Designing a minibinder against a DUF2934 protein

The target was a DUF2934 domain-containing protein from Burkholderiaceae.

Target sequence: MTVMEAISGDPLTCFEDDSVEQAAILMNQSHVLRLAVLDRKTQRLTGVISVSDLGGIHTEPRHYEVTFFKKMSDHYGHSQHAEVMRITIVHGSKDEAIAAAMRQFERAKQVNNWSQLADGYDVTTIHHGEHGVVDEHEFTSEREARIKRRAYELWEQAGAPAGQDKEYWNRAAAEIDHQDQSEK

Starting binder sequence: SSIFSPAEQRGIAQNAPSLLRVAARLPGPSDEIRSLARRLRAARTAEERYRITQRLLDAMERYARANQ

Computed backbone of the complex, before any changes:
Amino acid sequence: MTVMEAISGDPLTCFEDDSVEQAAILMNQSHVLRLAVLDRKTQRLTGVISVSDLGGIHTEPRHYEVTFFKKMSDHYGHSQHAEVMRITIVHGSKDEAIAAAMRQFERAKQVNNWSQLADGYDVTTIHHGEHGVVDEHEFTSEREARIKRRAYELWEQAGAPAGQDKEYWNRAAAEIDHQDQSEK
Amino acid sequence: SSIFSPAEQRGIAQNAPSLLRVAARLPGPSDEIRSLARRLRAARTAEERYRITQRLLDAMERYARANQ
């Protein structure tokens, strides 16, 4: 049984070989605190996972700060990032938080696609651990952001399957790379 | 009225058919699982579905351990 089959047939279950992050994402997306766990090959019920079973892993929503920027040249010709908008999203999934920030940007700026007004975004992940706030910083280029946005669209159209989304990434990347020859 | 947000109510409502499909596929389900599944089908509020769902998941966990 593939990830796509699990999602299309029974969206509020997960497989024993799914990652804990994938299970947490599904619980957060579906607003449920427990999932039935199946063996992928046999489809037998092997258990139940709950938010409390993920206690050694951060299962609480995290603060994601998504900063949209535009690349600008200063009067010396050096590339700089100018902040266009900064959006804070509280969510259990980084990828879903980024998608929500894109929708919020698009609504606020009245554009159909955030990339019409920004060249990229930064994501800062803040979560509370035993030793205080842990800050995770990622930089994402415009190309990677376009690919992620398109992969997310394809993933949603497929019914939002849990698990690995490498196939959707690859399809999106092929579409974007085909376009990059004729665009700046 | 409801203690659940609209998003939570949707999740609870979607969870019920998913668990019923899992329960229907179990070989030799206990009388407890069969009874809870019947009650879940009959539930009309998010609060009822949530309570029955928690009991059904507890029973499924016991079933899984017994059939390991």
């Amino acid at each position: 049984m593939t990830v796509m089959e699990a999602i299309s047939g029974d969206p509020l279950t997960c497989f024993e070989d799914d990652s804990v992050e994938q299970a947490a994402i599904l619980m957060n997306q579906s607003h449920v605190l427990r999932l039935a766990v199946l063996d992928r090959k046999t489809q037998r019920l092997t258990g139940v996972i709950s938010v409390s079973d993920l206690g050694g892993i951060h299962t609480e929503p995290r603060h994601y700060e998504v900063t949209f920027f535009k690349k600008m040249s200063d009067h010396y010709g050096h590339s700089q990032h100018a902040e266009v908008m900064r959006i804070t999203i509280v969510h259990g999934s980084k990828d879903e938080a980024i998608a929500a920030a894109m929708r919020q940007f698009e609504r606020a700026k009245q554009v159909n696609n955030w990339s019409q007004l920004a060249d990229g975004y930064d994501v800062t992940t803040i979560h509370h651990g035993e030793h205080g706030v842990v800050d995770e910083h990622e930089f994402t280029s415009e190309r990677e952001a376009r690919i992620k946005r398109r992969a997310y669209e394809l993933w949603e159209q497929a019914g939002a399957p849990a698990g690995q989304d490498k196939e959707y990434w690859n399809r999106a990347a092929a579409e974007i790379d085909h376009q990059d020859q004729s665009e700046k | 009225s409801s203690i659940f947000s609209p998003a939570e109510q949707r999740g609870i409502a979607q969870n019920a058919p998913s668990l019923l499909r899992v329960a229907a596929r179990l070989p030799g389900p206990s009388d407890e699982i069969r009874s809870l599944a019947r009650r879940l089908r009959a539930a009309r509020t998010a609060e009822e579905r949530y309570r029955i769902t928690q009991r059904l998941l507890d029973a499924m966990e016991r079933y899984a351990r017994a059939n390991q």

All structures and effects on binding here were computed rather than measured, and reflect how a structure prediction model judged each interface.

Trial 1 made the replacement S18T in the binder's first helix, where the serine only grazed target D10, P11 and L12. The variant came out behind in the prediction, so the starting design remained the parent, the design on which the next trial was built. T18 packed and hydrogen bonded against target D10, but the binder shifted and lost contacts with target V32, V48 and T46, which probably outweighed the gain.

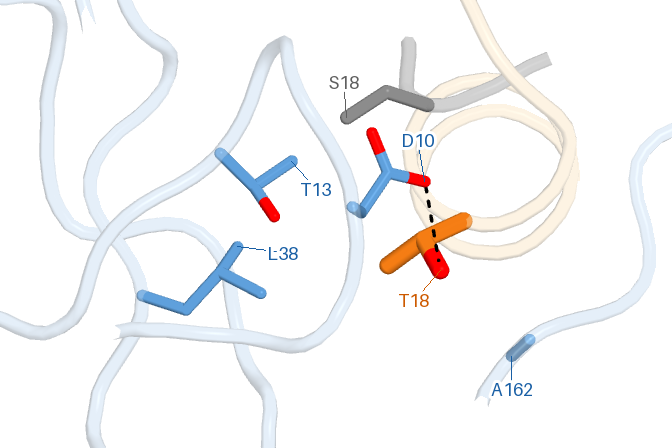
S18T near target D10, T13, L38 and A162, with the old binder laid onto the new pose, the old side chain gray, the new one orange and target residues blue. Only one of the repeated predictions is pictured each time, with dashes for its possible hydrogen bonds; the discussion ignores those that don't recur across predictions.

Trial 2 combined E61K and A64I in the binder's third helix. E61 had formed a salt bridge with target R34 and rested against target V48, while A64 touched target L45 and T46. The pair was predicted to impair binding severely, and no reliable complex emerged. A lysine facing an arginine suggested charge repulsion, though the larger isoleucine may also have crowded its site.

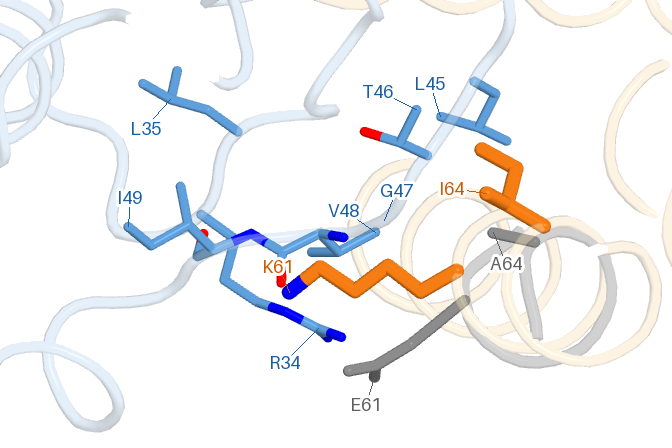
E61K and A64I laid onto the parent's pose, near target R34, L35 and L45 through I49.

Trial 3 tried L57F and M60L on the same helix. Binder L57 had lain against target R34 and V48, and binder M60 against target L45. This design came out ahead in the prediction and became the parent. F57 kept the leucine's partners and added target L12, L35 and A36, while L60 stayed on target L45. As the binder shifted, its L19 and V22 reached target L12 and A36, respectively. The aromatic ring plausibly covered this largely nonpolar patch better, although neither replacement was tested alone.

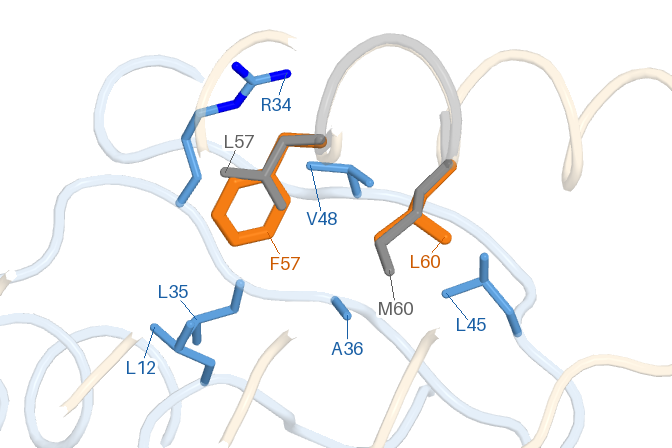
L57F and M60L among target L12, R34, L35, A36, L45 and V48, with the old binder laid onto the new pose.

Trial 4 paired F4M, at a binder loop position with no lasting target contact, with N15F, where the first-helix asparagine touched target L12. The prediction put it behind the parent. M4 found no steady partner either. F15 settled against target P11, L12 and S30, but the binder moved and its F57 lost target L12, so the two rings may have competed for that leucine.

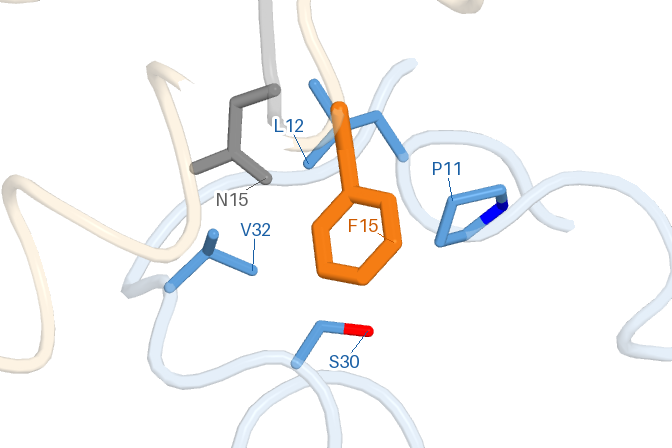
N15F beside target P11, L12, S30 and V32.

Trial 5 made S18V and R21N in the first helix. In this parent, binder S18 sat against target D10, P11 and L12 and hydrogen bonded to the L12 backbone, and binder R21 formed a salt bridge with target D10. The variant fell far behind in the prediction. V18 kept only packing against target P11 and L12, N21 had no stable contact, and binder V22 slipped off target A36. Removing both polar links to this target loop was the likely cost.

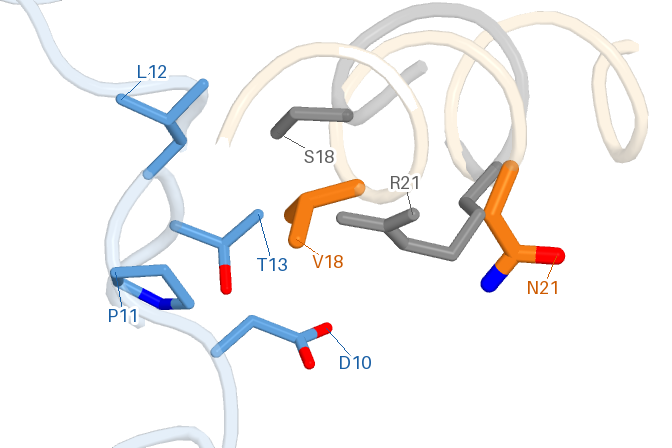
S18V and R21N beside target D10, P11, L12 and T13.

Trial 6 tested E61M alone, replacing the binder glutamate that paired with target R34 and touched V48. It was predicted to impair binding greatly, and the binder could not be placed with confidence. Methionine offers a similar reach without the charge, which suggested that the salt bridge mattered more than the packing.

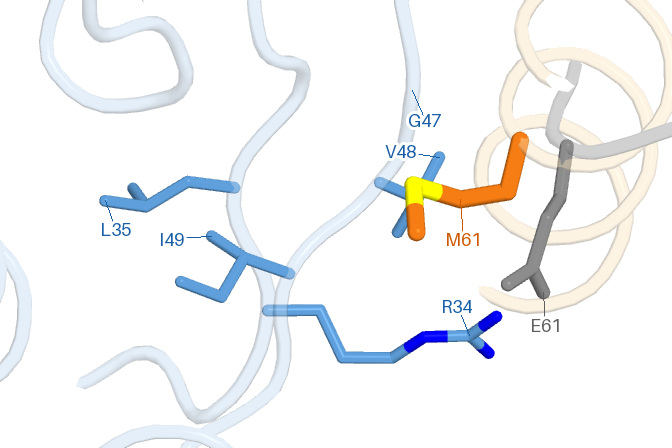
E61M laid onto the parent's pose, near target R34, L35, G47, V48 and I49.

Trial 7 combined A7P and S18T in the first helix. Binder A7 had no consistent partner, while S18 lay along target D10 to L12 and bonded to the L12 backbone. Together they were predicted to improve binding, and both were carried forward. P7 met target H31, and T18 packed against target D10 and L12 without the hydrogen bond. The binder shifted, taking its L19 and F57 off target L12. The proline contact may have helped, since S18T alone had lost in trial 1, but that was on a different parent, so the credit remained uncertain.

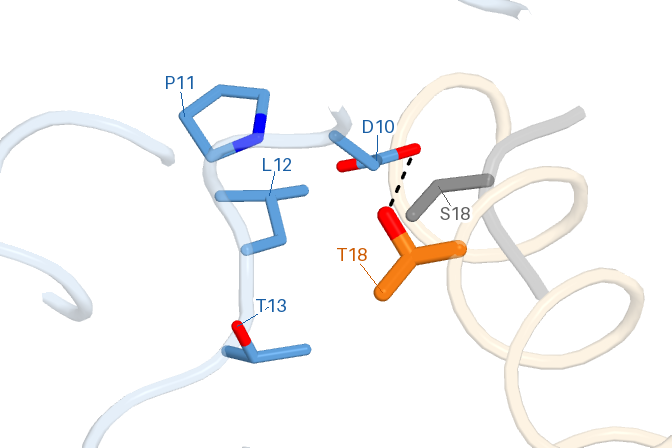
S18T beside target D10, P11, L12 and T13.

Trial 8 replaced two binder phenylalanines, through F4K and F57A. F4 had no regular contact, whereas F57 covered target R34, L35 and V48. The design came out far behind in the prediction, with no dependable binding mode. Shrinking the ring to a methyl group probably left that patch unfilled, though the lysine could have contributed.

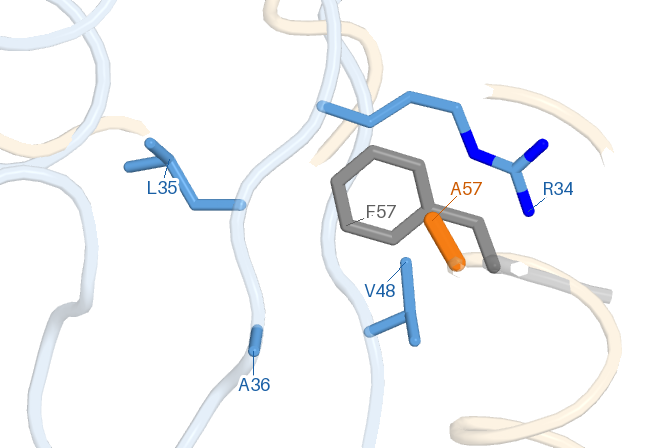
F57A laid onto the parent's pose, near target R34, L35, A36 and V48.

Trial 9 changed only that ring over target R34, L35 and V48, with F57E. Predicted binding was badly impaired, and no trustworthy pose was found. Even with the target's arginine nearby, this position appeared to need nonpolar bulk more than another negative charge.

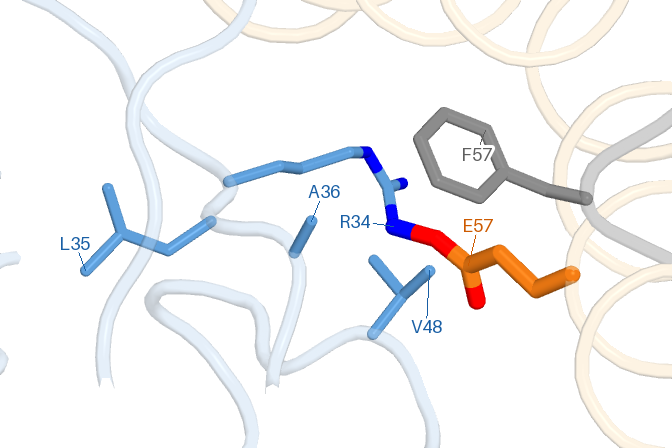
F57E with target R34, L35, A36 and V48.

Trial 10 put R51N together with E61M in the third helix. Binder R51 had leaned on target Y152, and E61 still engaged target R34 and V48. The variant finished far behind the parent in the prediction and had no well-defined placement. E61M had done the same alone on an earlier parent, so the missing salt bridge was a sufficient explanation, and little could be learned about R51N.

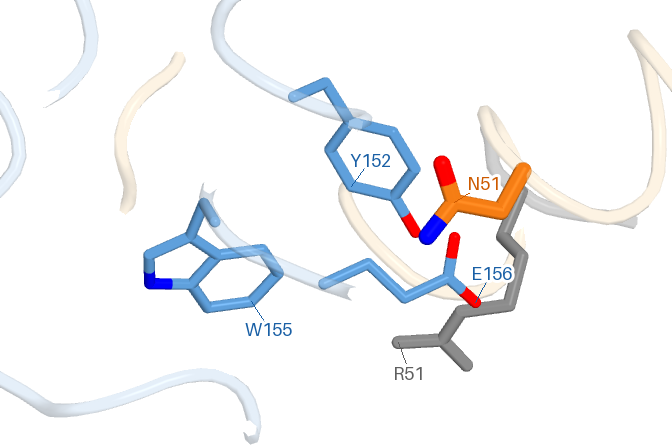
R51N laid onto the parent's pose, near target Y152, W155 and E156.

Trial 11 made R21I and F57L. Binder R21 by now only brushed target D10, while F57 remained on target R34, L35 and V48. A large impairment of binding was predicted, with no convincing complex. Losing the ring's broad surface was a plausible cause. However, the starting design had docked with leucine there, so R21I or the other accumulated replacements probably mattered too.

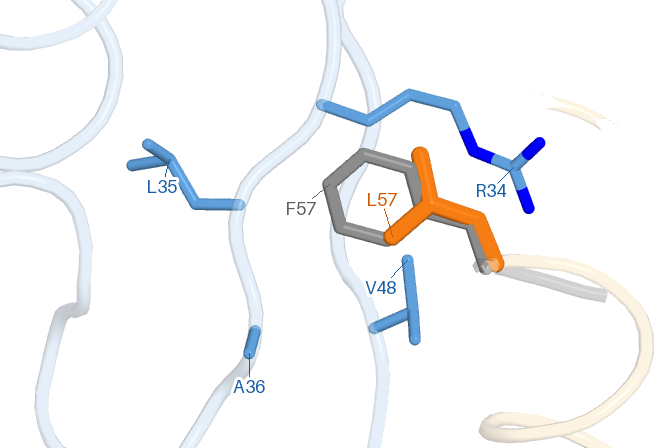
F57L laid onto the parent's pose, near target R34, L35, A36 and V48.

Trial 12 introduced G11L and R25S in the first helix. Binder G11 had been in marginal contact with target L12, S30, H31 and V32, as had binder R25 with target Q43. The pair came out far behind in the prediction. Neither new side chain held a contact. The binder moved, bringing its A16 onto target L12 and its L19 onto target L12 and T13, while its N15 and T18 left target L12 and its E8 lost a salt bridge to target K148. Glycine may have allowed a close approach that leucine blocked.

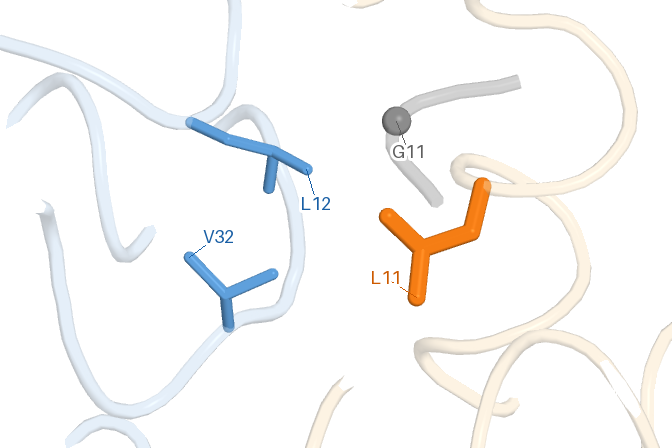
G11L near target L12 and V32, with the old binder laid onto the new pose.

Trial 13 was P17A, at a first-helix position with no persistent target contact. It was predicted to improve binding and gave the new parent. A17 had no steady partner either, but its neighbors rearranged. Binder Q14 took over packing against target L12 from N15, which now hydrogen bonded to the target R34 backbone. Binder T18 left target D10 and bonded to the target L12 backbone. Proline within a helix interrupts backbone hydrogen bonding, so alanine likely let the helix present these residues better.

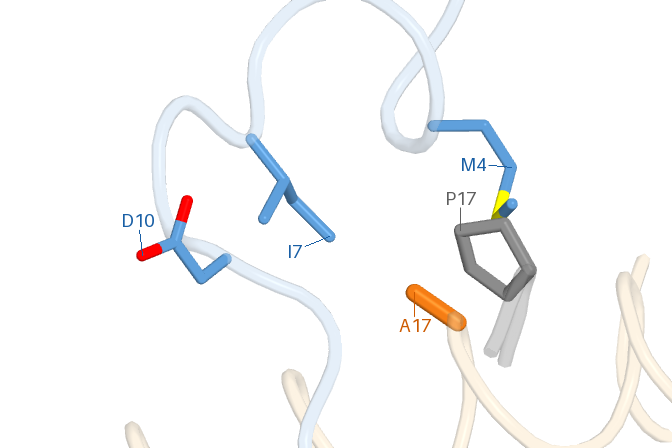
P17A with target M4, I7 and D10.

Trial 14 made F57Y, adding a hydroxyl to the binder ring that rested on target R34, L35 and V48. The prediction placed it far behind the parent. Y57 kept that packing and hydrogen bonded to the target R34 backbone, but the binder shifted. Its N15 and T18 lost their bonds to the target backbone, and its V22 left target L45. In exchange, N15 touched target L12 and binder R25 paired with target D10. The hydroxyl may have displaced N15 and upset the first helix.

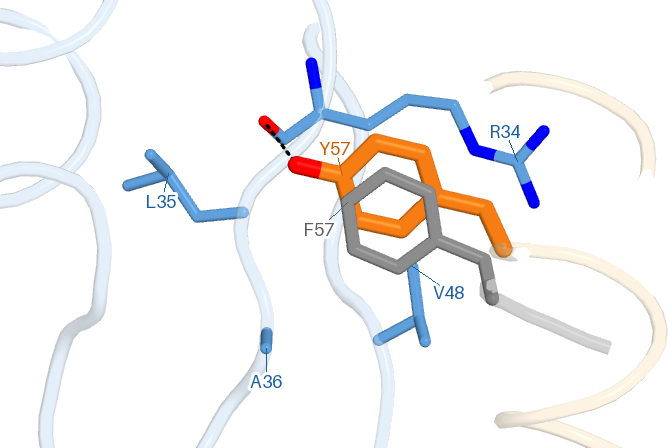
F57Y with target R34, L35, A36 and V48.

Trial 15 combined I3Y with F57Y. Binder I3, in the N-terminal loop, had nestled against target A151 and W155, and F57 against target R34, L35 and V48. This variant came out behind in the prediction. Y3 moved to target D165, and Y57 again bonded to the target R34 backbone as binder N15 lost that bond and V22 lost target L45. The setback was smaller than with F57Y alone, so I3Y may have compensated partly, though the contacts did not show how.

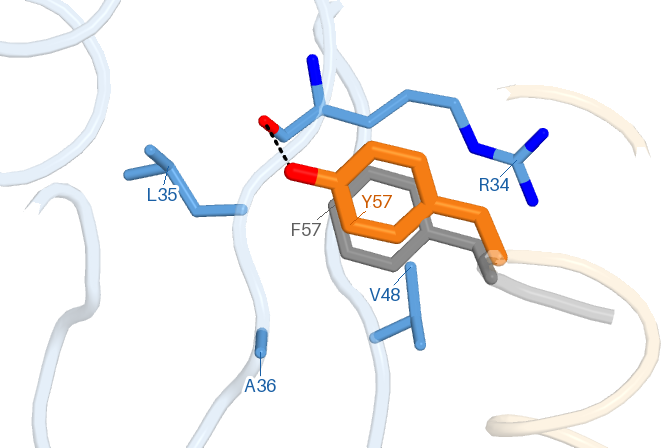
F57Y in the double variant, with target R34, L35, A36 and V48.

Trial 16 tried N15Q and Y50F. Binder N15 had touched target V32 and bonded to the R34 backbone, and Y50, in the third helix, had lain against target W155. The variant came out about level in the prediction, and the parent was kept. Q15 preserved the asparagine's interactions, suggesting that either amide could serve. F50 moved to target L33, R149 and Y152, perhaps offsetting the loss of binder T18's bond to target L12 and binder V22's contact with target L45.

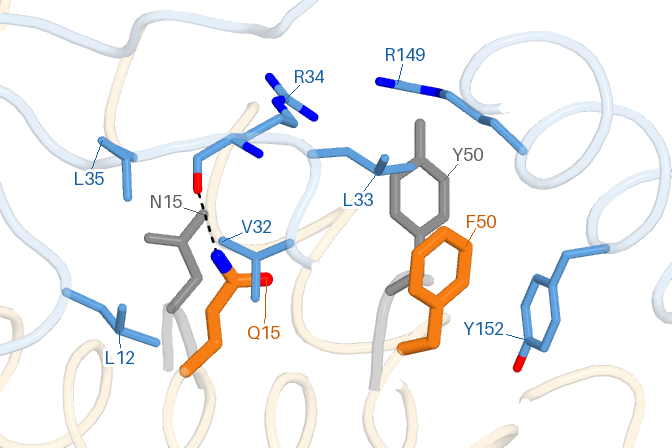
N15Q and Y50F among target L12, V32, L33, R34, L35, R149 and Y152.

The best design overall came from trial 13 and carried A7P, P17A, S18T, L57F and M60L. It came out far ahead of the starting binder in the prediction, with a confidently modelled interface.

Final binder sequence: SSIFSPPEQRGIAQNAATLLRVAARLPGPSDEIRSLARRLRAARTAEERYRITQRLFDALERYARANQ

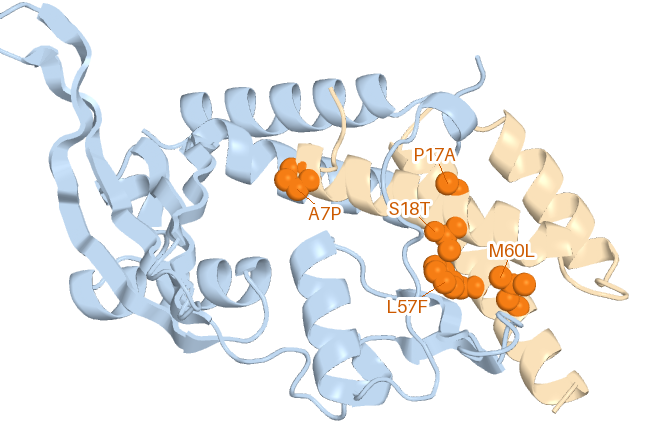
The whole final complex, with the target pale blue, the binder pale orange and side chains that differ from the start as orange spheres.

The predictions favored a binder anchored by its third helix around target R34. That meant phenylalanine at binder position 57, covering target R34, L35 and V48, and glutamate at 61, joining binder D58 in pairing with the arginine. Nonpolar binder residues V22, L26, L60 and A64 surrounded target L45. Along the first helix, the favored design had proline at 7 against target H31, glutamate at 8 for target K148, glycine at 11 and a helix-friendly alanine at 17. An amide at 15 and a hydroxyl at 18 bonded to the target backbone at R34 and L12.

The clearest things the predictions disfavored in the binder were losing the negative charge at 61, putting glutamate or tyrosine at 57, and keeping proline at 17. Smaller nonpolar residues at 57, bulk at 11, and nonpolar side chains at 15 or 18 also looked unfavorable, but those were seen only alongside other replacements.